# Shaping a minibinder for a DNA mismatch repair protein

The starting design is an 81-residue minibinder that lays two helices across the strands and loops of a Cryobacterium DNA mismatch repair protein, possibly a single domain of it.

Target: MTTLIAPIARIRGREFIPVRERLWRVVDPLGAVIGYLECHAGIDGERYSARRIVFAMRTRDLGVFCRIEDAIDCFR

Starting design: NQQEQEEEEQEEEDFRALMSIVMQLNMLLAELRRVRRAGGGSGAARARAAFLERRMIMLDLRFVAIAEANRRRRRARRARQ

All structures and outcomes here are computed, and only experiments could confirm them. Residues belong to the binder unless marked as the target's.

Helix 1 covers target A56 and M57 with F15, M19 and V22, while R33 pairs with target E15. On helix 2, D60 forms a salt bridge with target R25 and a hydrogen bond with target Y36, beside the nonpolar L61, F63 and V64. Each trial modifies the incumbent, the best design so far.

## 1. L61Q/A67V

How does L61Q/A67V fare? It ranks far worse, with no reliable placement on the target. L61 rests against target V19 and R20, so polar glutamine may spoil that packing, though valine could also crowd target R51 and T59.

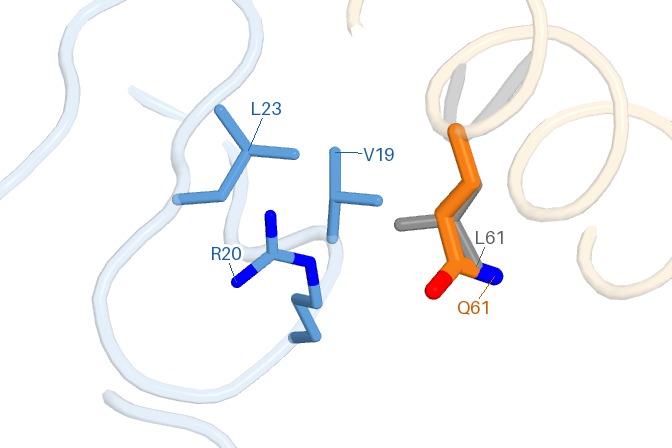
L61Q near target V19, R20 and L23, with the old side chain gray, the new one orange and target residues blue. Dashes in these pictures mark polar contacts in a single prediction; the text goes by what most predictions agree on, which may be fewer bonds.

## 2. E53S/V64M

What does E53S/V64M do? The ranking hardly moves. Position 53 makes no lasting contact either way. Methionine keeps valine's contact with target Y36 but loses target L23, while L18 and R74 pick up target M57 and R58, respectively. The incumbent stays.

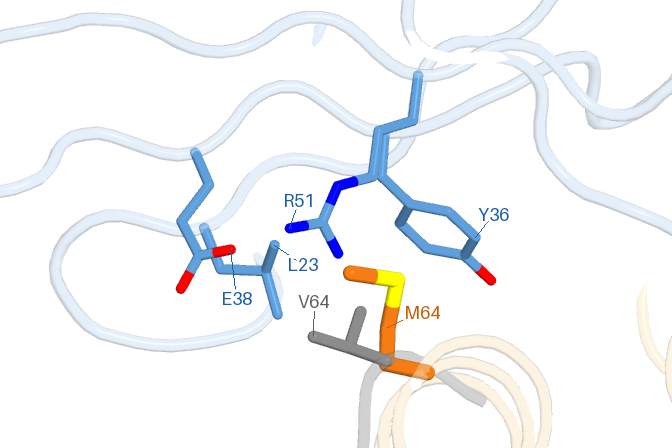
V64M beside target L23 and Y36.

## 3. L25I/D60E/A67P/R71L

Where does L25I/D60E/A67P/R71L rank? Far worse than the incumbent. E60 preserves the polar links to target R25 and Y36 but leaves target V19. The binder shifts, and N26 loses its hydrogen bond to the target V33 backbone. Proline may distort helix 2, although no replacement is isolated.

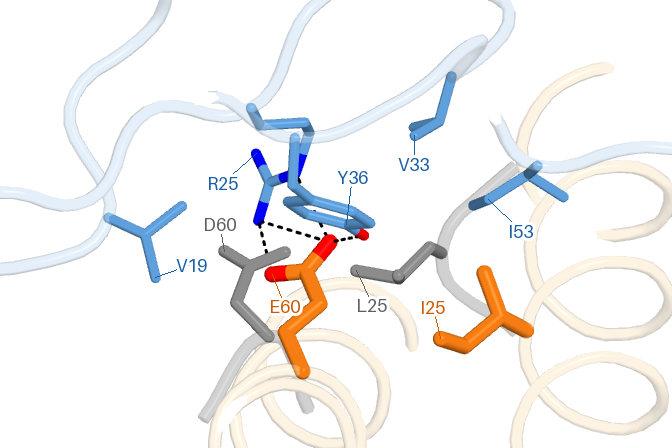
D60E and L25I with target V19, R25, V33 and Y36.

## 4. V64L

Does V64L help or hurt? It ranks better and becomes the incumbent. Like valine, leucine touches target L23 and Y36, and L18 and R74 gain contacts with target M57 and R58. Those gains also accompanied methionine, so the likelier explanation is that leucine's larger, branched side chain fits this nonpolar patch more snugly.

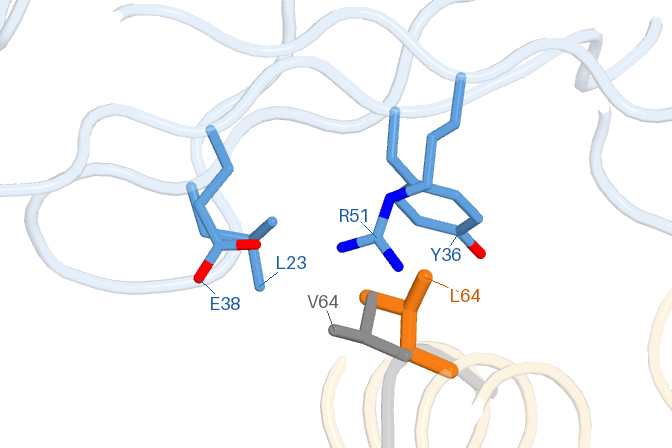
V64L beside target L23 and Y36.

## 5. L18W/L61W

What follows from L18W/L61W? The pair is predicted to destabilize the complex greatly. W18 adds target R58 to its contact with target M57, but W61 loses target V19 and keeps only target R20. Either ring may be too bulky for its site.

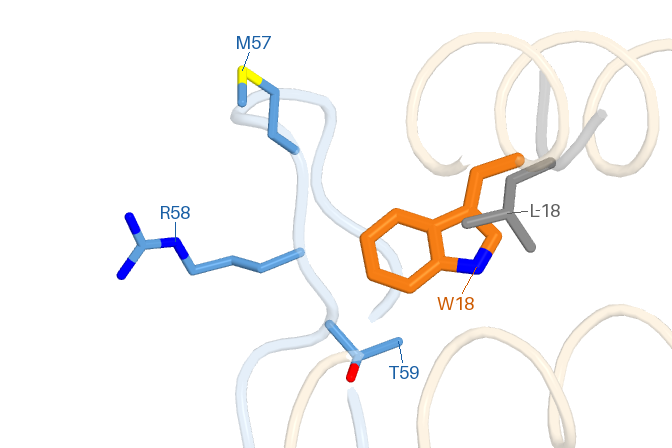
L18W near target M57, R58 and T59.

## 6. L18A/V22W

How does L18A/V22W compare? It ranks better, and both replacements carry forward. Alanine largely withdraws from target M57. W22 keeps valine's contact there, reaches target I53 and hydrogen-bonds to the target V33 backbone, which valine's side chain cannot do. R71 also gains hydrogen bonds to target T59. Alanine may make room for the ring one helical turn away.

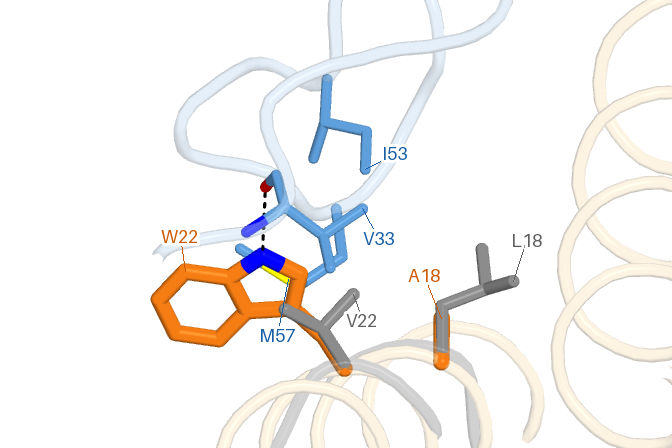
V22W and L18A with target V33, I53 and M57.

## 7. F15L/L25Q/I57L/L61K

What is the effect of F15L/L25Q/I57L/L61K? The design ranks far worse. Q25 gains a hydrogen bond to target Y36 and L57 still meets target V19, but L15 only grazes target A56 and M57, and K61 abandons target V19 and R20. Lost packing plausibly outweighs the new bond.

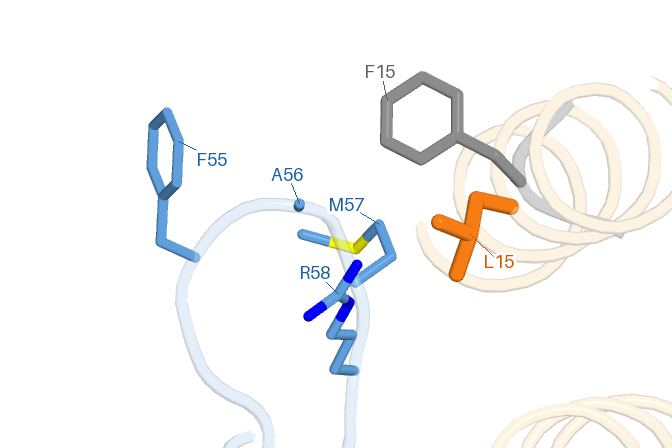
F15L near target F55, A56 and M57.

## 8. N70Q

Does N70Q matter? It ranks about the same and is not kept. The longer amide settles against target R58, but R71 loses its links to target D61 and the target T59 backbone, perhaps cancelling the gain.

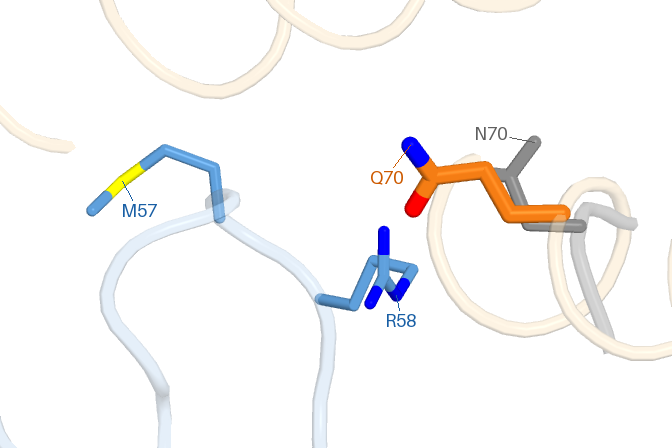
N70Q beside target M57 and R58.

## 9. R33Y/M56E/D60Y/A67Y

What happens with R33Y/M56E/D60Y/A67Y? Severe destabilization is predicted, and no dependable pose emerges. Uncharged tyrosines cannot reproduce the salt bridges from R33 to target E15 and from D60 to target R25, which probably contributes.

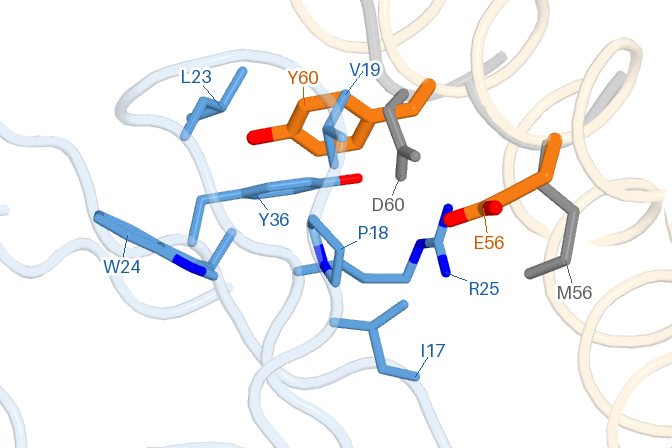
D60Y and M56E laid onto the incumbent's pose, near target V19, R25 and Y36.

## 10. M56L

How does M56L rank? Roughly level, so methionine stays. The shorter leucine only brushes target R25, suggesting that methionine's packing there adds little.

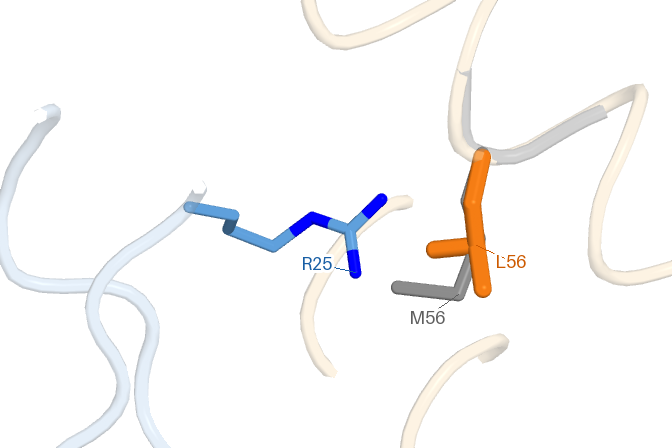
M56L beside target R25.

## 11. R46A/I57P/N70Q/R71K

What does R46A/I57P/N70Q/R71K bring? It is predicted to stabilize the complex and becomes the incumbent. K71 keeps a hydrogen bond to target T59 and the salt bridge to target D61, without arginine's closeness to the positive target R51, which now pairs with E68. P57 still touches target V19, while A46 and Q70 make little or no contact. Reduced repulsion is a plausible reason, but credit belongs to the whole set.

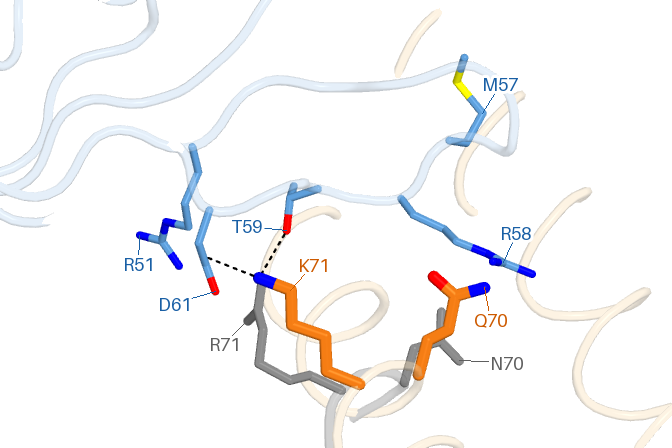
R71K and N70Q with target R51, R58, T59 and D61.

## 12. A18V/F63M

Which way does A18V/F63M move the design? It ranks worse. Valine restores packing against target M57, but where F63 spans target Y36, I53 and M57, methionine holds only target I53. K71 also loses its hydrogen bond to target T59. The broad aromatic ring seems better suited here.

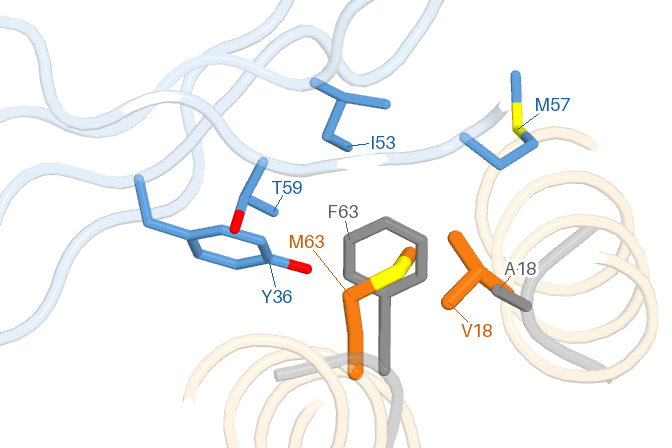
F63M and A18V with target Y36, I53 and M57.

## 13. F15Y/M56W/E68Q/Q70K

How does F15Y/M56W/E68Q/Q70K perform? It ranks far worse, and its placement is uncertain. E68Q removes the charge that pairs with target R51, and K70 may repel target R58, but there are no trustworthy new contacts to identify the cause.

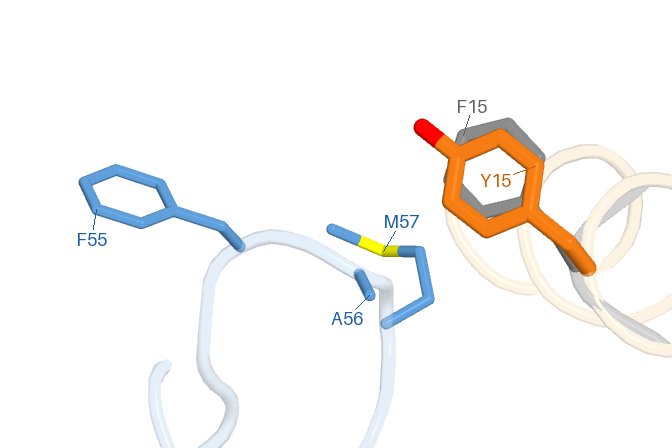
F15Y laid onto the incumbent's pose, near target F55, A56 and M57.

## 14. A18R/M19E/L25Y/N26V

What comes of A18R/M19E/L25Y/N26V? The prediction is a much less stable complex. R18 and Y25 form new hydrogen bonds, but R18 sits near the like-charged target R58. Helix 1 also loses its hydrogen bonds to the target V33 backbone, its packing against target V27 and its salt bridge to target E15, probably a greater cost.

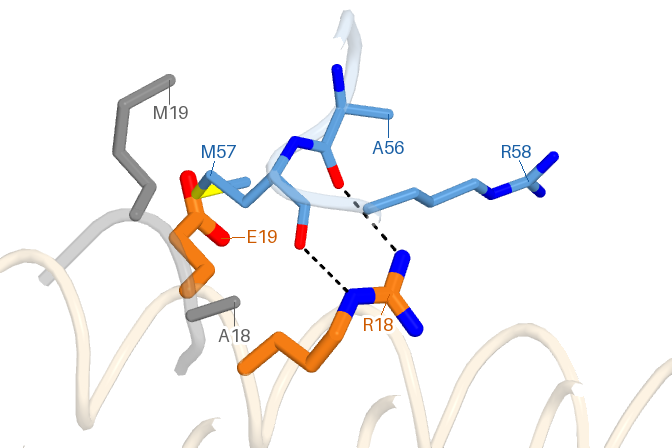
A18R and M19E near target A56, M57 and R58.

## 15. A18T/R33Q/D60R/K71Q

Where does A18T/R33Q/D60R/K71Q land? It ranks far worse. The binder adopts a different pose, with R60 against target T2 and L4, and the salt bridges to target E15, R25 and D61 disappear. Reversing the charge opposite target R25 may help drive the move.

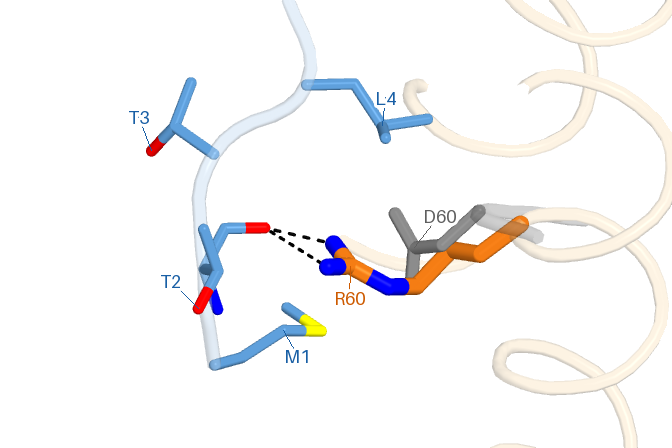
D60R near target T2 and L4, with the old binder laid onto the new pose.

## 16. R74L

What difference does R74L make? Essentially none in rank, and arginine stays. Leucine gives up both the packing and the like-charge encounter with target R58, changes that may offset each other.

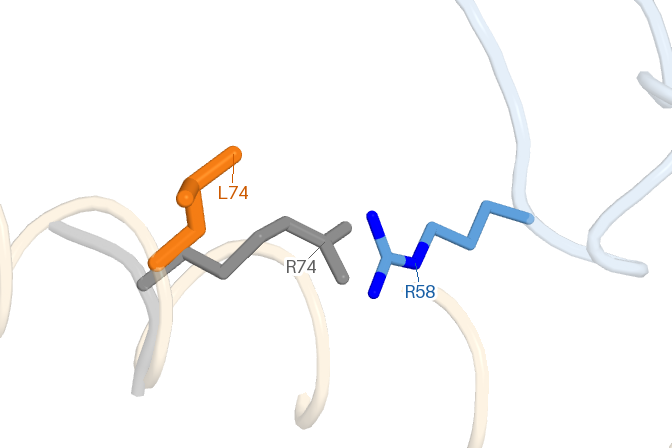
R74L beside target R58.

## 17. L25I/F63D/L64V/A67G

How does L25I/F63D/L64V/A67G turn out? It ranks far worse, with no convincing pose. Aspartate puts a charge where F63 covers target Y36, I53 and M57, valine undoes an earlier gain, and glycine may loosen helix 2 beside target T59. Any of these could contribute.

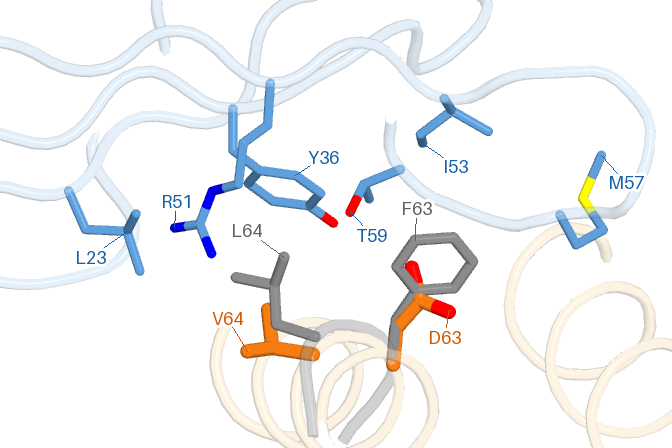
F63D and L64V laid onto the incumbent's pose, near target L23, Y36, I53 and M57.

## What the predictions favor

The best design carries L18A/V22W/R46A/I57P/V64L/N70Q/R71K. It ranks far better than the start, with a confidently predicted interface.

Final design: NQQEQEEEEQEEEDFRAAMSIWMQLNMLLAELRRVRRAGGGSGAAAARAAFLERRMPMLDLRFLAIAEAQKRRRRARRARQ

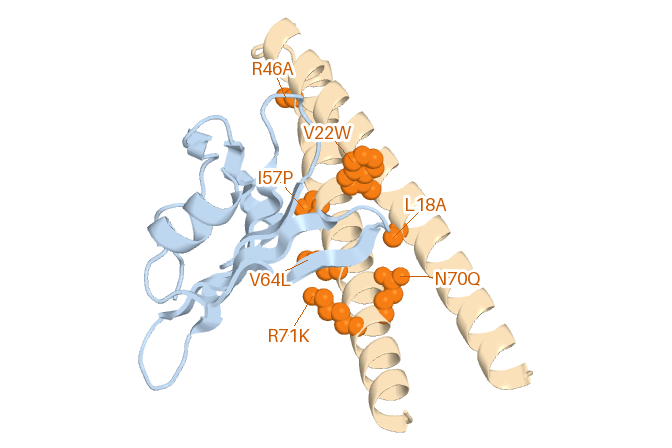
The final complex, with the target pale blue, the binder pale orange and side chains that differ from the start as orange spheres.

The predictions favor a nonpolar center: leucine at 64 against target L23 and Y36, phenylalanine at 63 across target Y36, I53 and M57, and F15 and M19 around target M57. Tryptophan at 22, paired with a small residue at 18, joins N26 in hydrogen bonding to the target V33 backbone. Only the benefit of L64 is shown in isolation.

Around that center, they favor complementary charges: R33 for target E15, D60 for target R25, E68 for target R51 and K71 for target D61. Positions 56 and 74 each tolerate leucine.

Judging from combined replacements, the changes to avoid are removing or reversing those paired charges, putting polar or very bulky side chains at 61, and trading established packing for new hydrogen bonds.